Interviewer: The target is a DUF6894 domain-containing protein from an unclassified Devosia, and the site mixes greasy side chains with histidines, an aspartate and exposed backbone. An antibody Fv has to cover the nonpolar parts without leaving buried polar groups short of partners.

The target sequence is: MPRFFFDISEDDKTVVDPDGHELPSVQKAHEEAVRTTSELSMDTACTTKAHAVKVAVSDASHHLICTTNVSFDPGEIDI

The starting antibody is: VH: QVQLQESGPGLVKPSETLSLTCTVSGFSVSSHNLHWVRQAPGKGLEWLGVIYSGGSTYYNTPFTSRLTISVDTSKNQFSLKLSSVTAADTAVYYCARGEGYVIAHWGQGTLVTVSS VL: EIVLTQSPDFQSVTPKEKVTITCRASQSILKLVHWYQQKPDQSPKLLIKHASELESGIPSRFSGSGSGTDFTLTINSLEAEDAATYYCQQTYDETLTFGQGTKLEIK

This is the structural model for those sequences.
Amino acid sequence: MPRFFFDISEDDKTVVDPDGHELPSVQKAHEEAVRTTSELSMDTACTTKAHAVKVAVSDASHHLICTTNVSFDPGEIDI
Amino acid sequence: QVQLQESGPGLVKPSETLSLTCTVSGFSVSSHNLHWVRQAPGKGLEWLGVIYSGGSTYYNTPFTSRLTISVDTSKNQFSLKLSSVTAADTAVYYCARGEGYVIAHWGQGTLVTVSS
Amino acid sequence: EIVLTQSPDFQSVTPKEKVTITCRASQSILKLVHWYQQKPDQSPKLLIKHASELESGIPSRFSGSGSGTDFTLTINSLEAEDAATYYCQQTYDETLTFGQGTKLEIK
């Protein structure tokens, strides 16, 4: 089963995924990244401050496959 | 250097099992994803399946009941068995190694003819 | 299953001309398209990975582009040795699939 690495950035702080996760395909890794981005943005007890969440998915060769991101600006929301 | 070489009988009778071996050098069969691909004469490439470096397998849907891919780490080989063959299984069979999830290194191929 | 449809199926080309081959996916596959060259009686050879990344040792006259559903392989100045069949292939899905192939011949 393929292995994918999910690096999570909240604003300027990035947590690198050291172990990775086995998933059946790039499609499943892409879906998981979208879910994770949405959940992290929703779970943040945000006030009126701007914030951004980004999930970068890479393969076992460290090739970047996709990024998903959500940013909150008090005047707009992108998902 | 990375090399892959297919071997096995070139002629197989209908209803029997097609059995091929891929002997590799320059890497361990346990360290990379390993694929089988075939090409019927005058036709395009058809992906058969993969054995991942962790030992799990995944087969293309038409072959799930007939195909077995396995490794023999002691001989540095991996193999294909395709049961209940018909003339439609006549093809050149390639073994291949992934570089990550991209198929990057190919054997030279071996023709297998299914005929009475 | 993700279907890859190449265009054209066959093209007769003159040396030094620019050749363009397209690959269309039945759904978005990001940039997970790879291009292979197969010369007569030879095994396939990887040319381009991840839509646009040229494989080591491949001449710079080859290039790839595209994202989503539409992908292109370009040969900027065709050489006689480029007469071959070209395949696109995707790794977005668990089941890998190839396009039907595009055969290039020299006029």

Designer: All the structures and binding effects we discuss are computed predictions, and none is measured. HC and LC mark the antibody's heavy and light chains, each numbered sequentially, and the parent sequence is the best design so far.

Interviewer: HC Y101, in CDR-H3, rests against target P2, F4 and D59 and hydrogen-bonds to the backbone of target R3. Is predicted binding increased, decreased or unchanged by HC Y101L?

Designer: Increased, so this mutant becomes the parent sequence. Leucine gives up the hydrogen bond but keeps the same packing partners, suggesting that a smaller nonpolar side chain fits more comfortably.

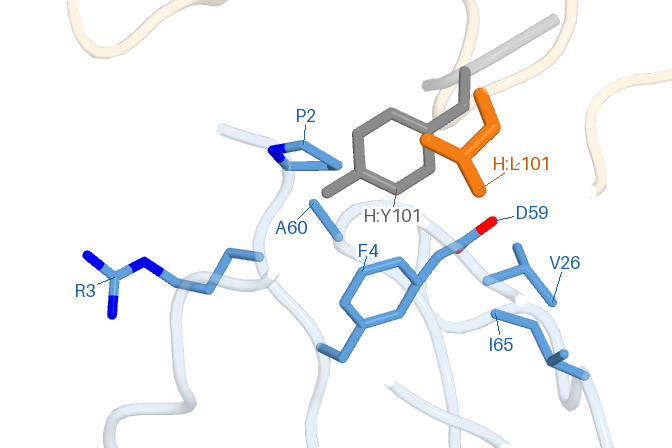
HC Y101L is shown with the old side chain gray, the new one orange and target residues, including P2, F4 and D59, blue. Here and below, any dashes link polar atoms that lie close in one sampled model; a bond that most other predictions lack is treated as absent in the text.

Interviewer: LC E53 hydrogen-bonds to target H63, and LC E94 lies against target P24. Is LC E53N + LC E94Y predicted to bind more tightly than the parent sequence?

Designer: No, predicted binding is far weaker, and no reliable pose emerges. Shortening one glutamate or swapping the other for a ring could each disturb the fit.

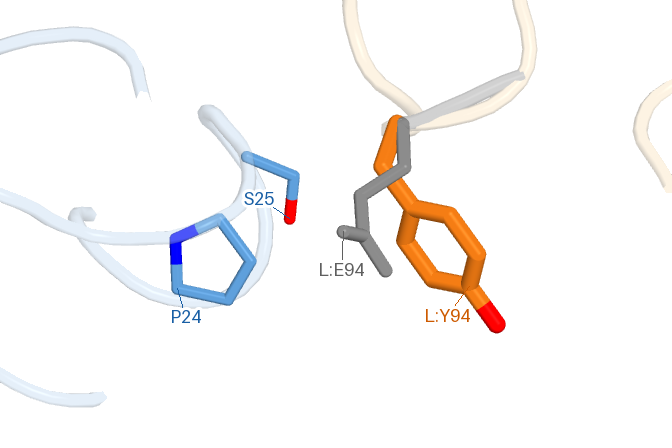
LC E94Y is shown beside target P24 and S25.

Interviewer: LC H50 touches and hydrogen-bonds to target H63. LC Y92, in CDR-L3, meets target V26 and Q27 through packing and backbone hydrogen bonds, and also bonds to target H30. Is LC H50M + LC Y92N a help, a hindrance or neither?

Designer: A large predicted hindrance, with no dependable structure. Methionine lacks histidine's polar nitrogens and asparagine lacks tyrosine's broad ring, so either loss might matter.

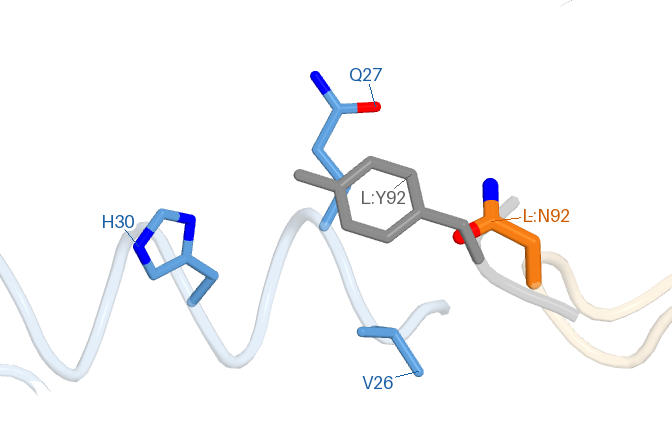
LC Y92N is shown with target V26, Q27 and H30.

Interviewer: Neither HC S31 nor LC T95 contacts the target consistently. Does HC S31D + LC T95P make association less stable?

Designer: Yes, predicted association is much less stable, and the pose is uncertain. Direct contacts don't explain it, though proline might distort CDR-L3 or the added charge might be unwelcome.

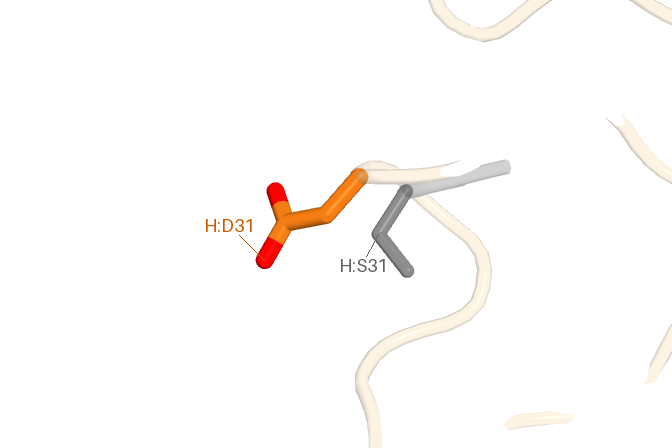
HC S31D is shown, with no target residue near enough to draw.

Interviewer: Return to LC H50, against target H63, and LC Y92, against target V26, Q27 and H30. Where does LC H50Q + LC Y92N land relative to the parent sequence?

Designer: Far below it in predicted binding, again without a trustworthy pose. Offering polar glutamine doesn't rescue the pair. That casts suspicion on the shared LC Y92N, but both mutants also lose the histidine.

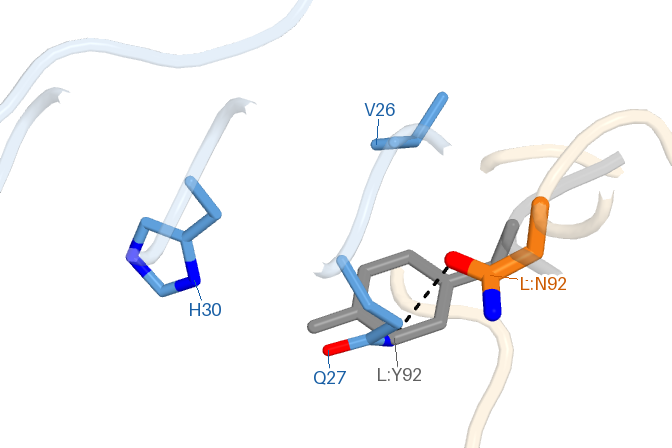
LC Y92N appears alongside target V26, Q27 and H30.

Interviewer: HC G100 grazes target D59 and S61, while LC L32 leans on target V26. State whether HC G100Q + LC L32F is favourable or unfavourable.

Designer: Strongly unfavourable in the prediction. Glutamine still only grazes its neighbours, and phenylalanine adds target I65. However, HC L101 loses target F4, and LC H50 loses its hydrogen bond to target H63. The added bulk may push the surfaces out of register.

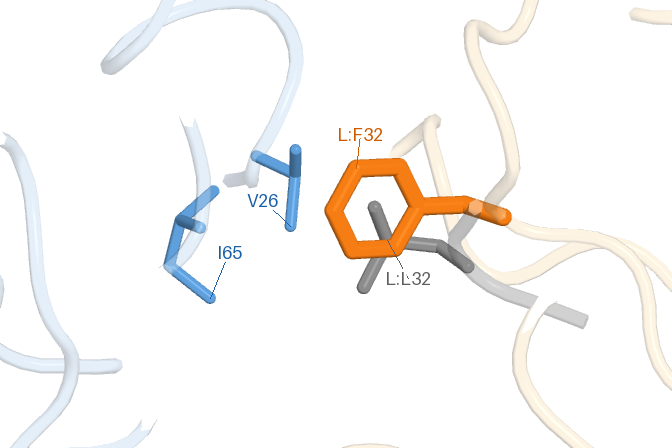
LC L32F is shown with target V26 and I65.

Interviewer: LC Y92 reaches target H30 with its hydroxyl while lying against target V26 and Q27. How would you classify the effect of LC Y92F?

Designer: Predicted binding is essentially unchanged, so the parent sequence stays. Phenylalanine keeps the packing and backbone hydrogen bonds but loses the bond to target H30. The hydroxyl appears dispensable.

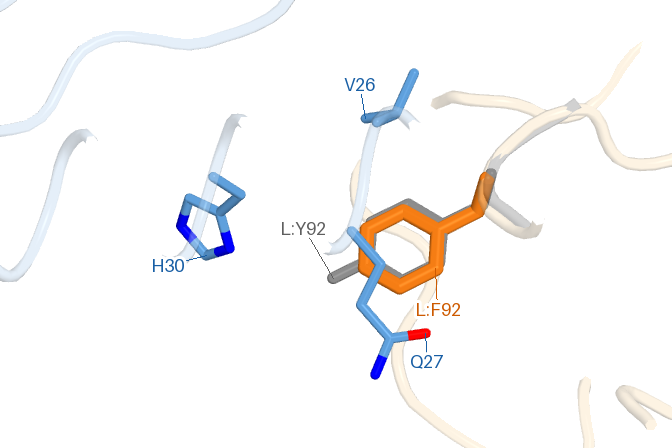
LC Y92F is shown with target V26, Q27 and H30.

Interviewer: LC H50, in CDR-L2, both packs and hydrogen-bonds with target H63. Does the LC H50T mutant bind more tightly?

Designer: No, modelled binding is weaker. Threonine keeps both interactions, and CDR-H3 even gains hydrogen bonds to target S61 and D59, while LC Y92 loses its bond to target H30. Since that bond looks dispensable, the contacts offer no clear explanation. Histidine's ring may simply fill the space better.

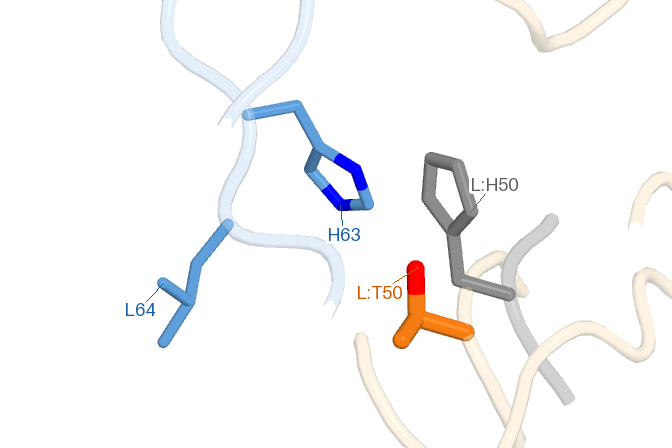
LC H50T is shown beside target H63 and L64.

Interviewer: HC S56, in CDR-H2, hydrogen-bonds to the backbone of target M1, and HC G100 skims target D59 and S61. What is your verdict on HC S56W + HC G100K?

Designer: A major hindrance to predicted binding, leaving no credible pose. Both replacements put large side chains where small residues sit, so crowding is plausible, as is the loss of serine's hydrogen bond.

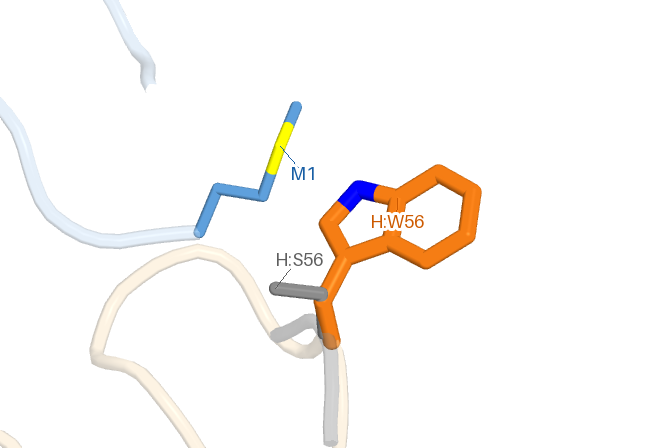
HC S56W is overlaid on the parent sequence's pose beside target M1.

Interviewer: HC L101 nestles against target P2, F4 and D59. Does HC L101S make association less stable?

Designer: Yes, the computed association is less stable. Serine retains only a glancing contact with target D59, and is probably too small and polar to cover this patch.

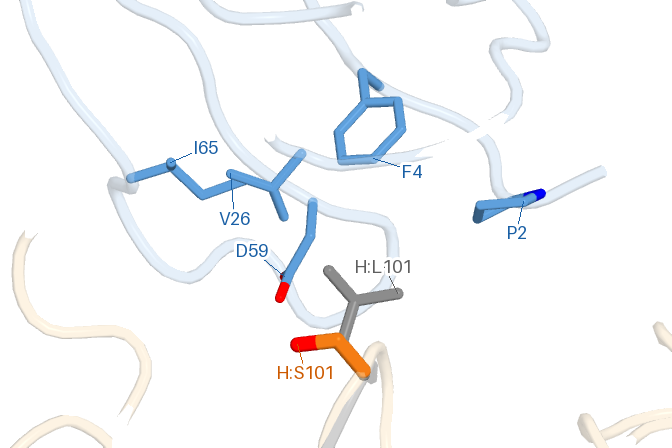
HC L101S is shown among target P2, F4, V26, D59 and I65.

Interviewer: Take that same leucine, on target P2, F4 and D59, together with LC L32, on target V26. Where does HC L101T + LC L32M land?

Designer: On par in predicted binding, so neither replacement is kept. Threonine leaves target P2 and F4, packs against target V26 and D59, and hydrogen-bonds to that aspartate through both backbone and side chain. Methionine still covers target V26. The new polar contacts may offset the lost packing.

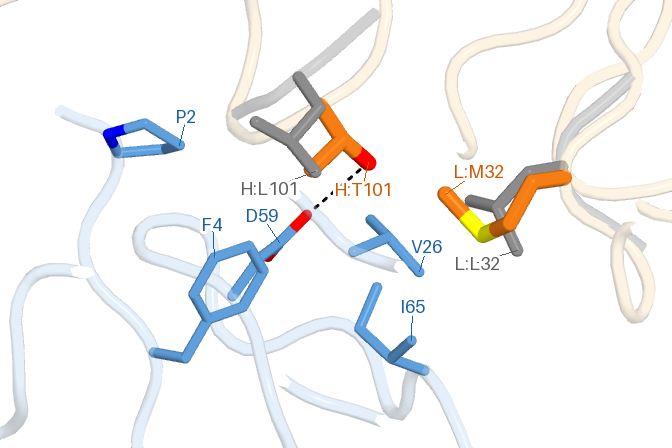
HC L101T + LC L32M is shown with target P2, F4, V26, D59 and I65.

Interviewer: HC G100 lightly touches target D59 and S61, and LC Q27 just brushes the target's own Q27. Is HC G100A + LC Q27S favourable or unfavourable?

Designer: Neither; the prediction looks neutral, and the parent sequence stands. Alanine settles against target D59, A60 and S61, while serine has no lasting contact. There seems to be room for a methyl group, without an evident net gain.

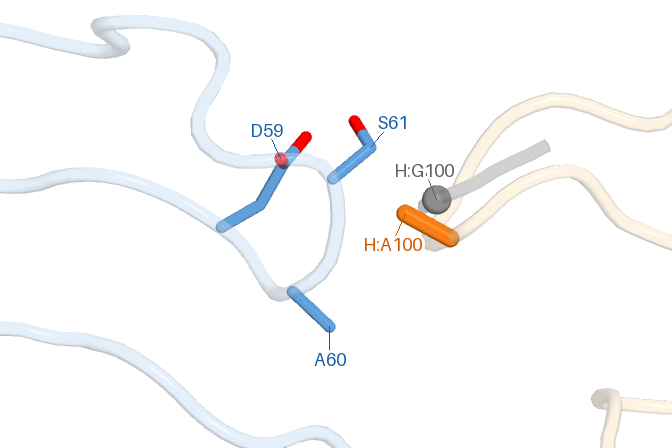
HC G100A is shown with target D59, A60 and S61.

Interviewer: HC Y52 covers target M1 and P2, and HC L101 covers target P2, F4 and D59. Classify the effect of HC Y52K + HC L101K.

Designer: Predicted binding is sharply decreased, with no convincing pose. Despite the nearby target D59, burying lysines against a largely nonpolar patch is probably costly. Their separate effects are unknown.

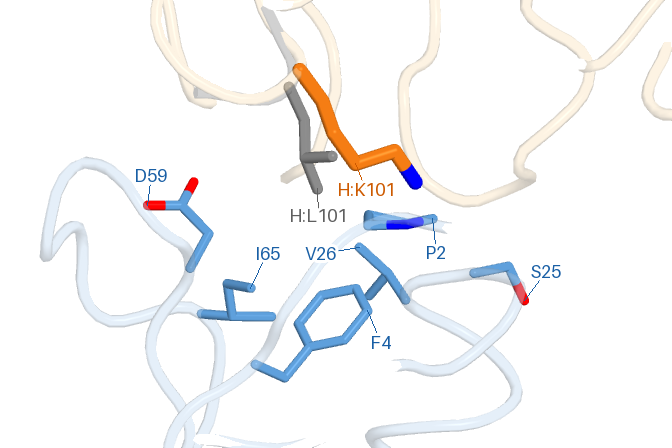
HC L101K is overlaid on the parent sequence's pose near target P2, F4, V26 and D59.

Interviewer: HC L101 sits on target P2, F4 and D59, whereas LC L96 has no persistent target contact. Does HC L101T + LC L96W bind more tightly?

Designer: Yes, it is predicted to bind more tightly, and both replacements enter the parent sequence. Threonine again meets target V26 and hydrogen-bonds to target D59, while LC Y92 loses its bond to target H30. Tryptophan makes no regular target contact, so it might support the binding loops from within. Neither replacement is tested alone, so the credit belongs to the pair.

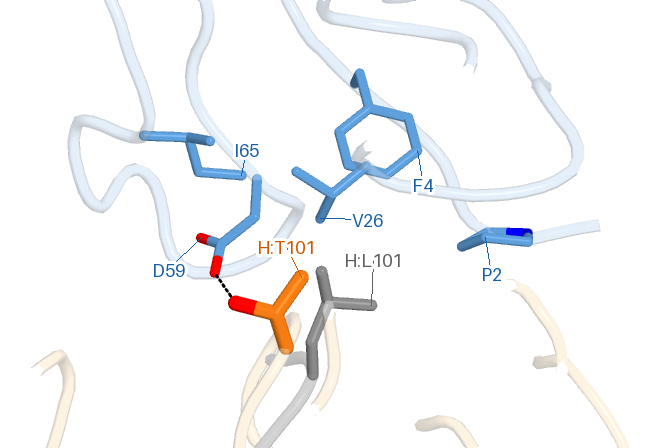
HC L101T is shown among target P2, F4, V26, D59 and I65.

Interviewer: LC L32 now touches target V26 and I65, while LC W96 has no steady partner on the target. Is LC L32E + LC W96L a help, a hindrance or neither?

Designer: A hindrance, by prediction. Glutamate keeps target V26 but loses target I65, and the restored leucine stays out of regular contact. A charge probably suits those greasy neighbours poorly, though removing tryptophan may also cost something.

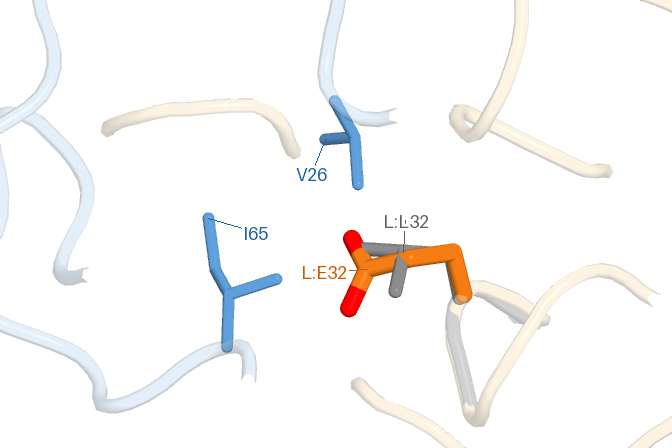
LC L32E is shown beside target V26 and I65.

Interviewer: LC Y92 retains its packing and backbone hydrogen bonds with target V26 and Q27. Does LC Y92E make association less stable?

Designer: Yes, predicted association is far less stable, and no pose can be trusted. This single replacement isolates the position. Given that phenylalanine is tolerated, the likely problem is losing the ring, introducing a charge, or both.

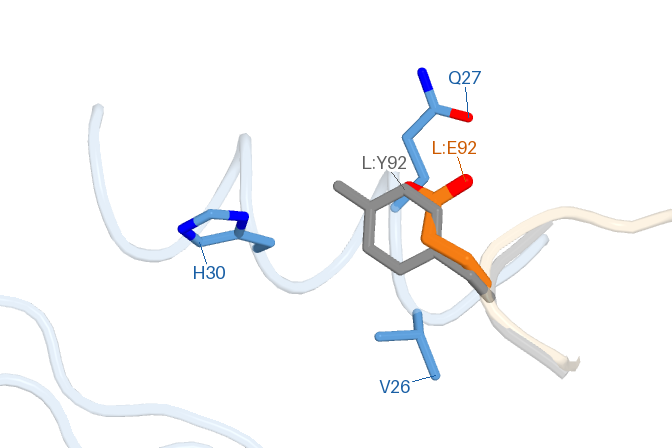
LC Y92E is overlaid on the parent sequence's pose with target V26, Q27 and H30.

Interviewer: HC N33, in CDR-H1, has no sustained target contact, and LC Y92 lies along target V26 and Q27. Where does HC N33D + LC Y92F land relative to the parent sequence?

Designer: Above it in predicted binding, and both replacements are carried forward. Phenylalanine preserves the packing and backbone bonds, aspartate makes no consistent target contact, and HC T101 gains target I65. Because LC Y92F alone is neutral in an earlier background, aspartate may help indirectly, perhaps by positioning CDR-H3, but no mutant isolates it.

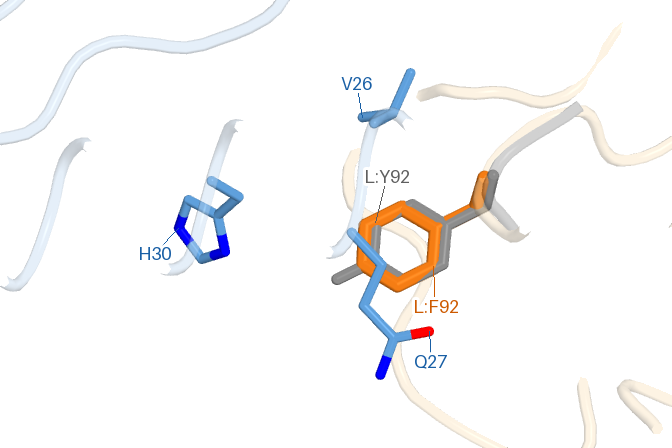
LC Y92F appears beside target V26, Q27 and H30.

Interviewer: Which design is best overall?

Designer: The one carrying HC N33D + HC Y101T + LC Y92F + LC L96W relative to the start. Its predicted binding is far better than the starting antibody's, and its interface is modelled with confidence.

Its sequence is: VH: QVQLQESGPGLVKPSETLSLTCTVSGFSVSSHDLHWVRQAPGKGLEWLGVIYSGGSTYYNTPFTSRLTISVDTSKNQFSLKLSSVTAADTAVYYCARGEGTVIAHWGQGTLVTVSS VL: EIVLTQSPDFQSVTPKEKVTITCRASQSILKLVHWYQQKPDQSPKLLIKHASELESGIPSRFSGSGSGTDFTLTINSLEAEDAATYYCQQTFDETWTFGQGTKLEIK

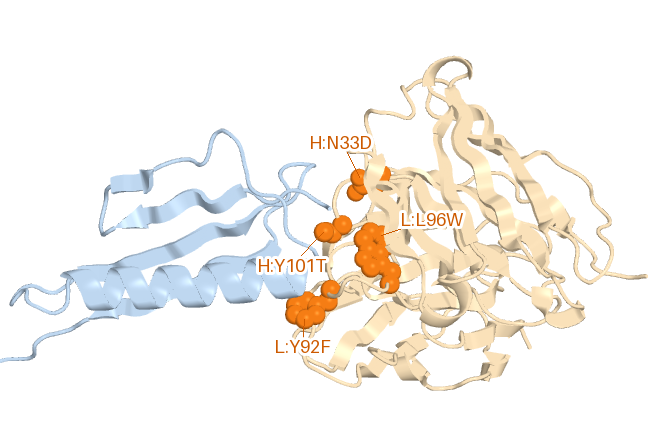
The whole complex is shown with the target pale blue, the antibody pale orange and the side chains that differ from the start as orange spheres.

Interviewer: What does this target want from a binder?

Designer: The predictions favour nonpolar cover around target V26. That means an aromatic ring at LC 92, whose backbone bonds to target V26 and Q27, and leucine at LC 32. At HC 101 they favour a medium-sized side chain, either leucine for packing or, in the best combination, threonine, which also hydrogen-bonds to target D59.

Around that core, the best design keeps HC Y52 and HC S56 at the target's N-terminus, LC H50 and LC E53 on target H63, LC L30 on target H30 and LC E94 on target P24. HC D33 and LC W96 belong to favourable pairs despite lacking steady target contacts.

The predictions argue against glutamate at LC 92, serine at HC 101 and threonine at LC 50. With less certainty, since the evidence comes from paired replacements, they also discourage long side chains at HC 100, proline at LC 95 and charges against the target's nonpolar patches.